Researcher: A phenylalanine on one strand of the target has a cluster of antibody side chains gathered around it. The target is a DNA mismatch repair protein from Microbacteriaceae, possibly just one domain, and the binder is an Fv.

Target: MSRAGLALVRVHDDLWRVTRTDGEVLGYVERFEVVGGLRYRAKRYIARQGRFVAMGDFWGFESAVDCF

Starting design: VH: EVQLVESGGGLVQPGGSLRLSCAASGFTLGNYFMHWVRQAPGKGLEWVASIYSSYDITYYADSVKGRFTISADTSKNTAYLQMNSLRAEDTAVYYCARPSDDEPNNVFAYWGQGTLVTVSS VL: DIQMTQSPSSLSASVGDRVTITCRASQSISNYLAWYQQKPGKAPKLLIYSASTLQSGVPSRFSGSRSGTDFTLTISSLQPEDFATYYCQQFYSAPFTFGQGTKVEIK

In silico complex, binder last:
Amino acid sequence: MSRAGLALVRVHDDLWRVTRTDGEVLGYVERFEVVGGLRYRAKRYIARQGRFVAMGDFWGFESAVDCF
Amino acid sequence: EVQLVESGGGLVQPGGSLRLSCAASGFTLGNYFMHWVRQAPGKGLEWVASIYSSYDITYYADSVKGRFTISADTSKNTAYLQMNSLRAEDTAVYYCARPSDDEPNNVFAYWGQGTLVTVSS
Amino acid sequence: DIQMTQSPSSLSASVGDRVTITCRASQSISNYLAWYQQKPGKAPKLLIYSASTLQSGVPSRFSGSRSGTDFTLTISSLQPEDFATYYCQQFYSAPFTFGQGTKVEIK
């Protein structure tokens, strides 16, 4: 799945890797269960540093992807 | 209760191999960075390797790249360190560690009690 | 690689003393620094992360601060259980390096 200079790679059922079209990993979107339904967590990933930066939790998958 | 238990340490000759295990309980191992940190007798702490298994991410210290492999079996909630081509300088107590929920990156909030690896002729 | 230089390597102090340990990073690491306490034969214990945030369950006599690339661990009034070796650790970038340690001994 692709959007405006991004690609999404399904790592497993509840996890997507967000990459630039040139292959650079920008981060991940993780789906998880809470009371009230499914939420999506956007995490920027700084691969050179081995660090995640939390970007927020969202009810909508597209809202989480929009953090990138 | 978060618990980490290392096992698999022992005496091995140079050039030999050994596999360490880190059995986790109280949390789902794949949802966290898991780390190996070692300490040579009478010396300081050295980070060895990290895995975030649900994300397919691994990192290695330069001193162990190509010789050690970190892995995880999520069905057993266990992380592993496969150590090949062992050298005398690999002699250490090996700890596994996990970050806290408040700082989930590469800070070591929970530690096992360690397993001793001795590499000696 | 980011080198972490601790000073002093050891110190002697009495119960009730104010103890200060410093750690300098060889480059900017922002606030991505942690402090650990280790007693002989035991695993390290996390005291402080993100330069100044106290880990849950750690006594308030421990505090951390940052000035640029210089980081300080302070024990405001040393207690008998505080005689141990202390390590700083950067978690800004792999490899996640430690200082060489500071041994705090009874005077």

How should I read the results?

Modeller: Every structure and binding outcome here is a prediction, with no measurement behind it. Numbering runs sequentially along each chain. HC and LC mark the binder's heavy and light chains, and residues they contact belong to the target. Your phenylalanine is target F52. Each step is compared with the best design so far.

Researcher: Take HC Y55F. This CDR-H2 tyrosine lies against target L15, Y28 and F52 and hydrogen-bonds to E30 and K43. What is the impact on binding strength?

Modeller: Predicted strength decreases sharply, and no reliable pose emerges. The swap removes only the hydroxyl, so the bonds to those charged side chains probably matter. We keep the starting design.

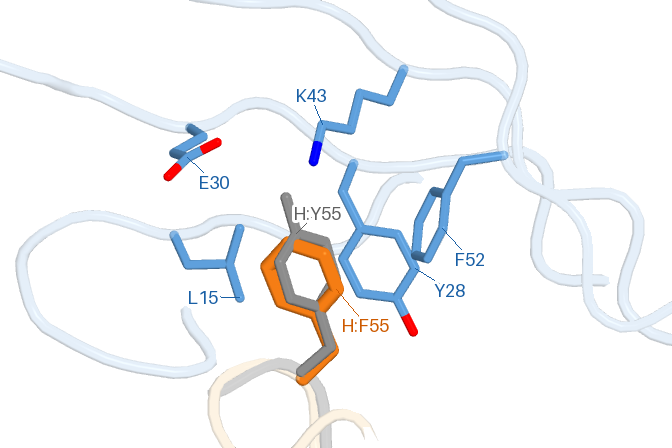
HC Y55F laid onto the earlier pose near target L15, Y28, E30, K43 and F52, with the old side chain gray, the new one orange and target residues blue. Only one of the repeated predictions is pictured each time, with dashes for its possible hydrogen bonds; the description keeps to bonds found in a majority of the models.

Researcher: In HC F33G/N106D, F33 of CDR-H1 rests against target F52, and N106 of CDR-H3 bonds to the G50 backbone. How is the favourability of binding affected?

Modeller: It is predicted to fall steeply, leaving the pose uncertain. Glycine removes a ring and aspartate cannot donate a hydrogen bond as asparagine can, but either could be responsible.

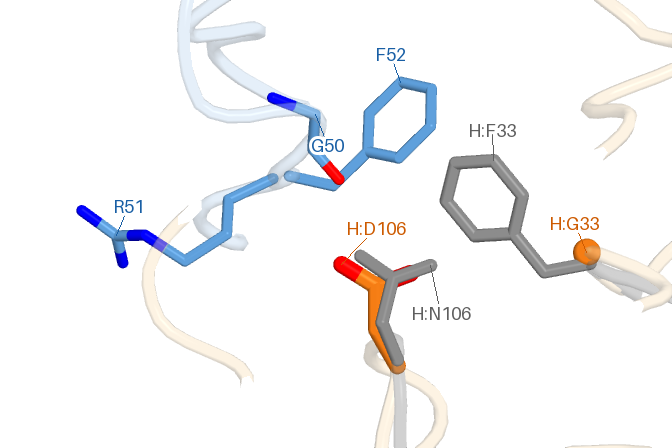
HC F33G/N106D laid onto the earlier pose beside target G50, R51 and F52.

Researcher: HC Y55S/LC F91L changes that tyrosine again, along with a CDR-L3 residue that grazes target R51. Does binding drop?

Modeller: Yes, predicted binding drops heavily, with no dependable pose. Serine lacks tyrosine's ring and reach, a plausible cause, though the LC swap may contribute.

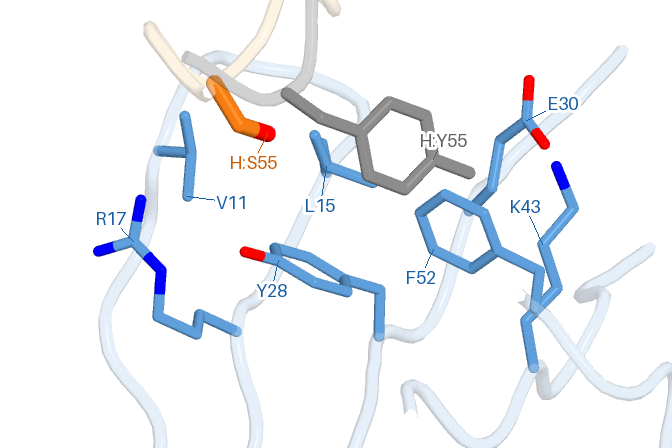
HC Y55S laid onto the earlier pose among target L15, Y28, E30, K43 and F52.

Researcher: LC S93R replaces a CDR-L3 serine touching target Q49. What happens to binding strength?

Modeller: Predicted strength is about the same. Arginine keeps the Q49 contact but sits near the like charge of R48. Hydrogen bonds elsewhere are both gained and lost, perhaps cancelling out. The starting design stays.

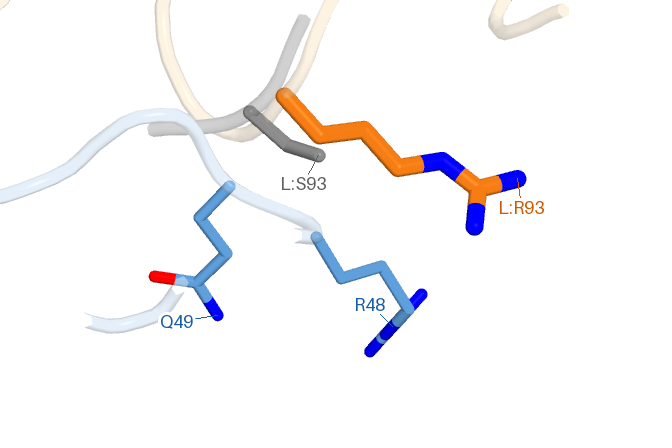
LC S93R beside target R48 and Q49.

Researcher: For HC S54Y, the CDR-H2 serine has a backbone hydrogen bond with target H12. How does favourability respond?

Modeller: It goes up greatly in the prediction. Tyrosine keeps that bond, lies against H12 and L15, and hydrogen-bonds to E30, which HC Y55 releases. The longer side chain probably helps by covering strand surface that serine cannot reach. This becomes the best design so far.

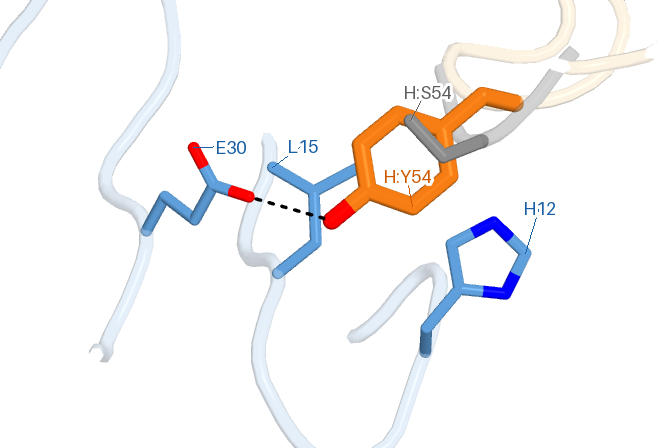
HC S54Y with target H12, L15 and E30.

Researcher: Then HC Y55F/N106V. Y55 now contacts target L15, Y28 and F52, with a backbone bond to R17, and N106 bonds to the Q49 backbone. Does binding drop?

Modeller: Yes, the predicted drop is large, and the pose is unresolved. Both swaps remove polar groups. Y55F alone was damaging earlier, so valine's share is unclear.

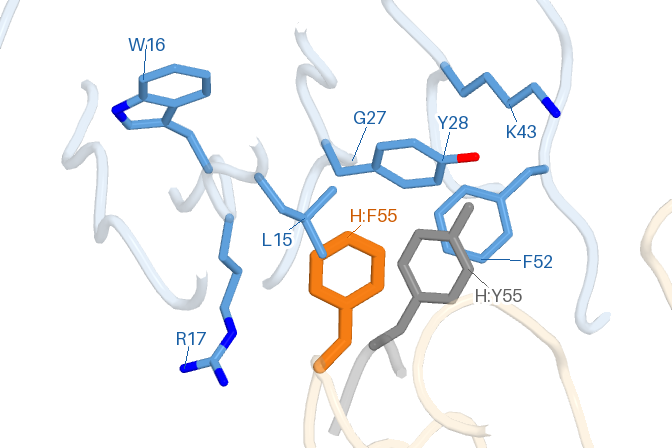
HC Y55F near target L15, R17, Y28, K43 and F52.

Researcher: HC Y59F alters a CDR-H2 tyrosine that hydrogen-bonds to target Y45 and the A47 backbone, and leans on A47. What is the effect on strength?

Modeller: Predicted strength decreases. Phenylalanine only brushes Y45. A ring this bulky may need its hydroxyl to be worthwhile here, so we keep the tyrosine.

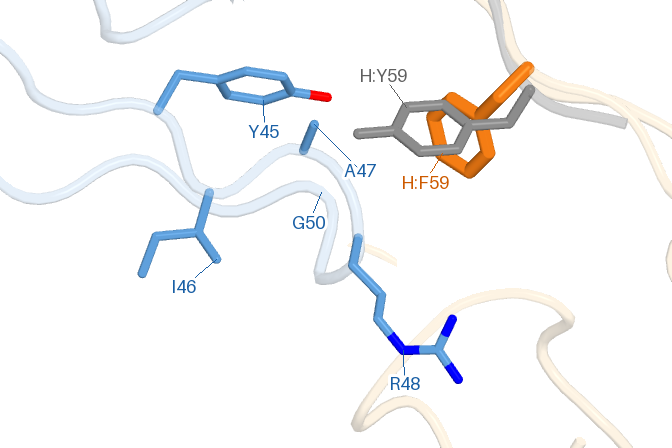
HC Y59F beside target Y45, A47 and G50.

Researcher: With HC F33Y, the old ring by now only skims target Y45, G50 and F52. How is favourability affected?

Modeller: It is essentially unaffected in the model. Tyrosine settles against G50 and bonds to its backbone. That added bond may merely repay the cost of taking a hydroxyl out of water. The swap is not retained.

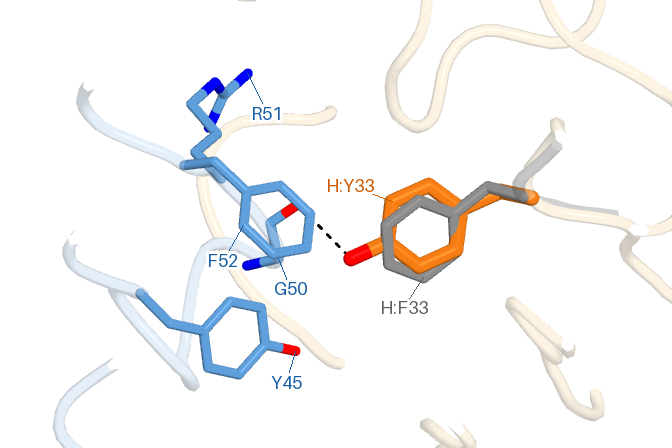
HC F33Y near target Y45, G50 and F52.

Researcher: HC D56E/I57T changes CDR-H2 neighbours. D56 forms a salt bridge with target R17, and I57 sits against Y28 and Y45. Does binding drop?

Modeller: Yes, it is predicted to drop steeply, with no trustworthy pose. Glutamate may be too long for the salt bridge, or threonine too small and polar for the aromatic patch. The pair cannot tell us which.

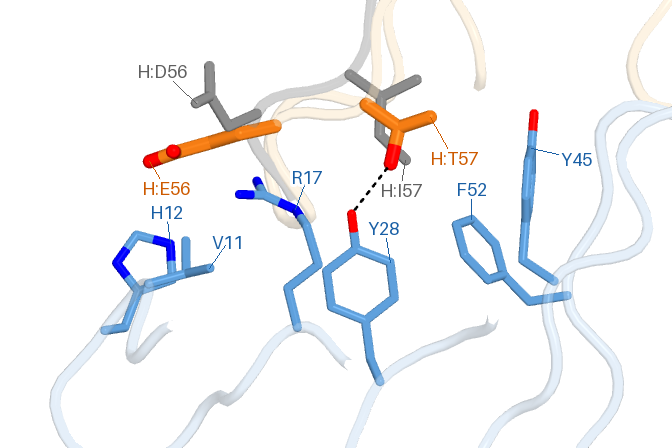
HC D56E/I57T near target R17, Y28 and Y45.

Researcher: HC N106S shortens the residue bonded to the target Q49 backbone. What is the impact on strength?

Modeller: Computed strength decreases. Serine makes no lasting target contact, probably because it cannot reach as far as the amide. Asparagine stays.

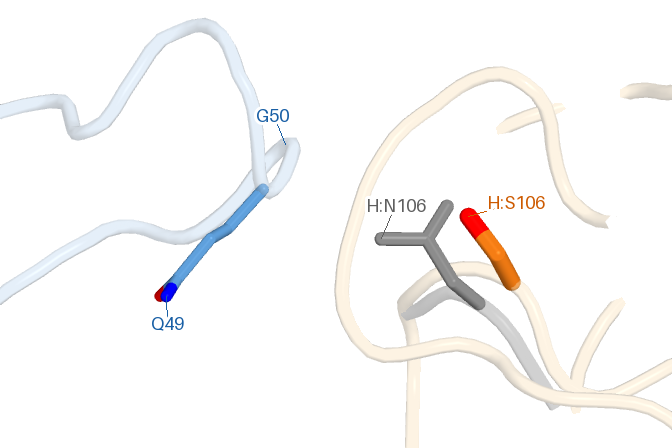
HC N106S beside target Q49 and G50.

Researcher: In HC Y54W/I57L, Y54 contacts target H12, L15 and E30, while I57 contacts Y28 and Y45. Which way does favourability go?

Modeller: Far down, by prediction. Tryptophan holds H12 but loses L15 and E30, and leucine holds Y45 but loses Y28. HC Y55 regains its E30 bond, apparently without compensating. Shape seems to matter beyond hydrophobicity, though neither swap is isolated.

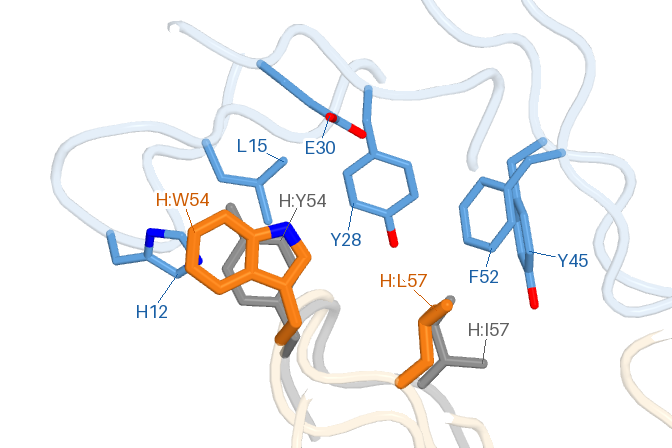
HC Y54W/I57L with target H12, L15, Y28, E30 and Y45.

Researcher: LC A94L enlarges a CDR-L3 residue whose backbone bonds to the backbone of target R48. Does binding drop?

Modeller: No, predicted binding climbs. Leucine preserves the bond and nestles against Q49. LC Y92 also engages Q49, and LC F91 gains a backbone bond to R51, so the added bulk may seat the whole loop better. We carry A94L forward with HC S54Y.

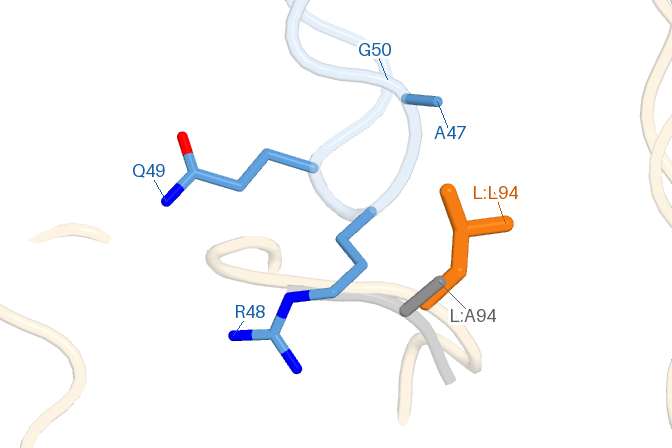
LC A94L beside target A47, R48, Q49 and G50.

Researcher: Now HC F33S/Y59V. F33 touches target G50, and Y59 has its bonds to Y45 and the A47 backbone. What happens to strength?

Modeller: Predicted strength increases, and both swaps join the best design so far. Serine has no stable contact and valine just grazes Y45, so their own contacts don't explain it. HC Y55 gains contacts with Y28's backbone and K43, and HC I57 meets F52, while some other contacts lapse. Removing the rings may let CDR-H2 resettle, which Y59F, still bulky, might not allow. Neither swap can be credited alone.

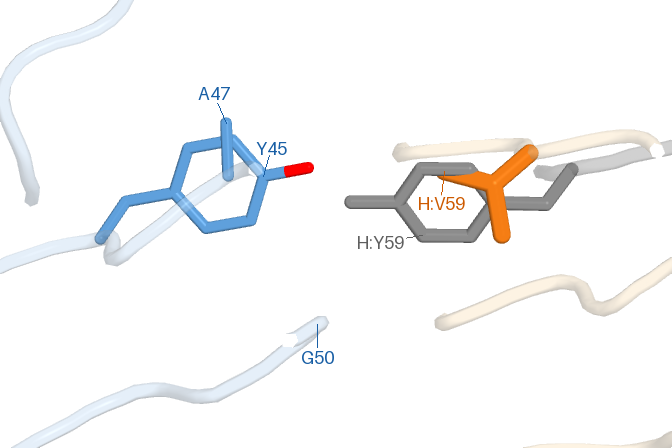
HC Y59V near target Y45, A47 and G50.

Researcher: LC L94D replaces the leucine whose backbone pairs with target R48. How is favourability affected?

Modeller: It plunges in the prediction, and no convincing pose remains. Despite the nearby arginine, this spot seems to suit nonpolar side chains, perhaps because a carboxylate would be costly to bury.

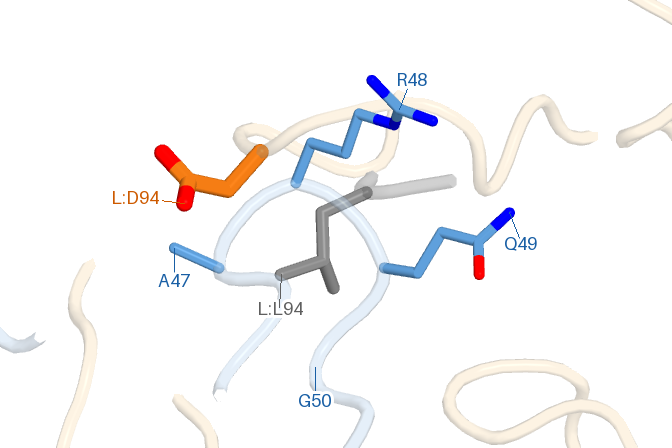
LC L94D beside target R48 and Q49.

Researcher: For LC F91N, the phenylalanine bonds to target R51 through its own backbone. Does binding drop?

Modeller: No, modelled binding holds steady. Asparagine makes the same backbone bond, which probably explains the tolerance. We stay with phenylalanine.

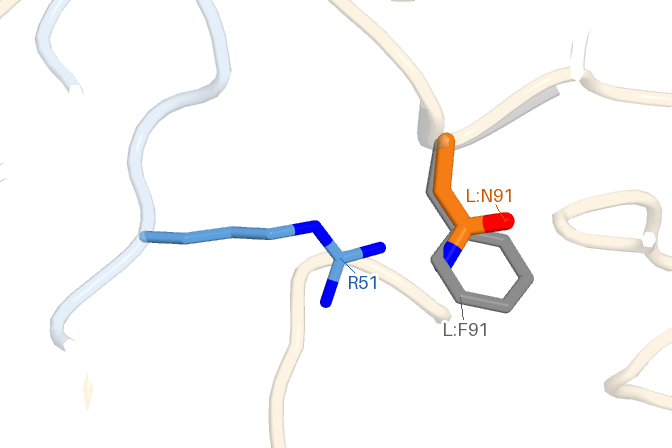
LC F91N next to target R51.

Researcher: In LC Y32E/S93E, Y32 of CDR-L1 lies along target R51, and S93 lightly touches R48 and Q49. What is the impact on strength?

Modeller: Predicted strength barely changes. E32 forms a salt bridge with R51, while E93 forms one with R48 and contacts Q49. Water may compete for these charges, and the tyrosine ring is lost, which could offset any gain. Neither swap is kept.

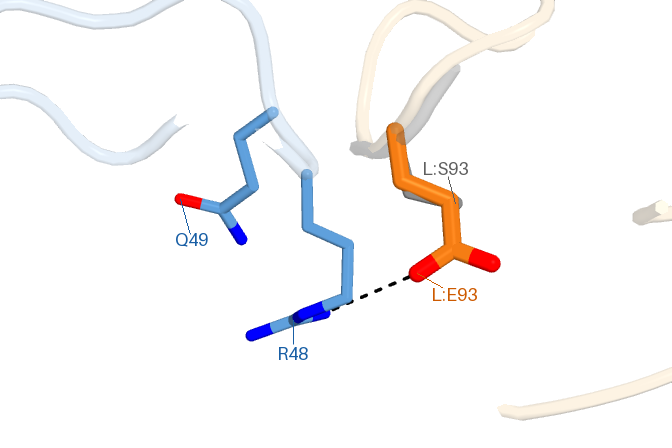
LC S93E with target R48 and Q49.

Researcher: Consider HC Y55W/LC F96N. Y55 lies against target Y28, K43 and F52, hydrogen-bonds to K43, and makes backbone bonds with R17 and Y28. F96, in CDR-L3, brushes Q49. How does favourability change?

Modeller: It is expected to go down sharply, with no credible pose. Tryptophan is larger and lacks the hydroxyl, fitting the picture of a site specific for tyrosine, though F96N could also hurt.

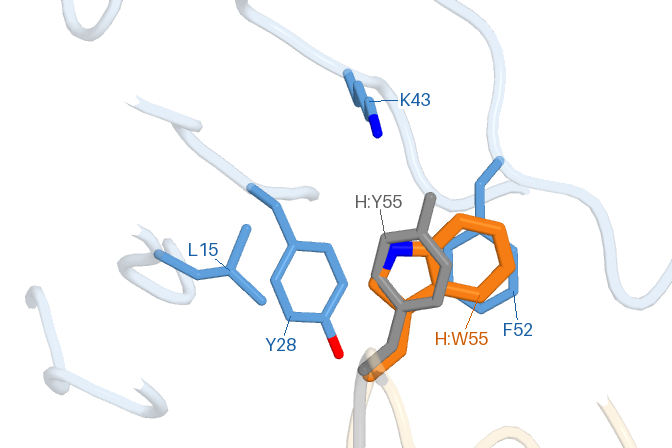
HC Y55W laid onto the earlier pose among target L15, Y28, K43 and F52.

Researcher: HC Y54G replaces the tyrosine that covers target H12, L15 and E30, bonding to H12 by its backbone and to E30 by its hydroxyl. Does binding drop?

Modeller: Yes, predicted binding drops a long way. Glycine makes only glancing contact with V11, H12 and L15. HC Y55 picks up L15 and E30 but loses its packing against K43, suggesting that one tyrosine cannot do the work of both.

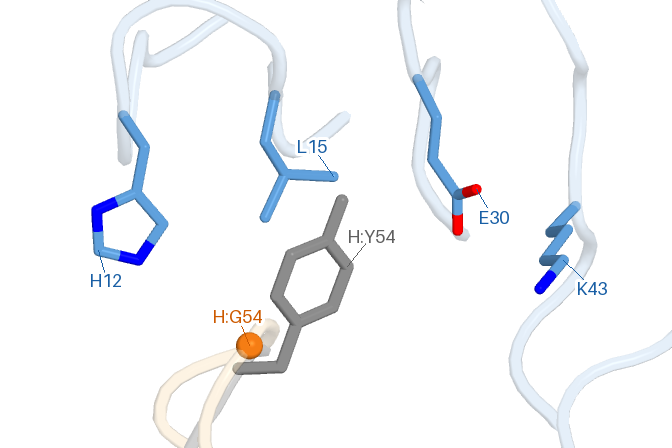
HC Y54G near target H12, L15, E30 and K43.

Researcher: Which design is best overall?

Modeller: The one with HC F33S/S54Y/Y59V and LC A94L. It is predicted to bind far better than the start, with a confidently modelled interface.

Final design: VH: EVQLVESGGGLVQPGGSLRLSCAASGFTLGNYSMHWVRQAPGKGLEWVASIYSYYDITVYADSVKGRFTISADTSKNTAYLQMNSLRAEDTAVYYCARPSDDEPNNVFAYWGQGTLVTVSS VL: DIQMTQSPSSLSASVGDRVTITCRASQSISNYLAWYQQKPGKAPKLLIYSASTLQSGVPSRFSGSRSGTDFTLTISSLQPEDFATYYCQQFYSLPFTFGQGTKVEIK

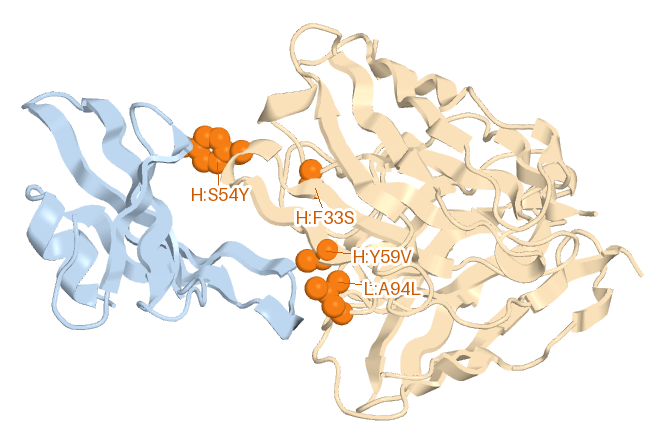
The whole final complex, with the target pale blue, the binder pale orange and side chains that differ from the start as orange spheres.

Researcher: So what does this target want from a binder?

Modeller: The predictions favor a CDR-H2 that covers the target's strands, with tyrosine at HC 54 for H12, L15 and E30, and tyrosine at HC 55 for Y28, K43 and F52. They also favor keeping HC D56 opposite R17 and HC I57 against Y45 and F52, although those were changed only in combinations. HC Y52 adds contact with F52, and small residues at HC 33 and 59 do well together.

Around target R48 to R51, they favor asparagine at HC 106 to reach the backbone and nonpolar leucine at LC 94. LC 32, 91 and 93 look more tolerant, and extra salt bridges there bring no predicted gain. The changes to avoid are replacing the HC 54 or 55 tyrosine, shortening HC 106 to serine, removing just the hydroxyl at HC 59, and putting aspartate at LC 94.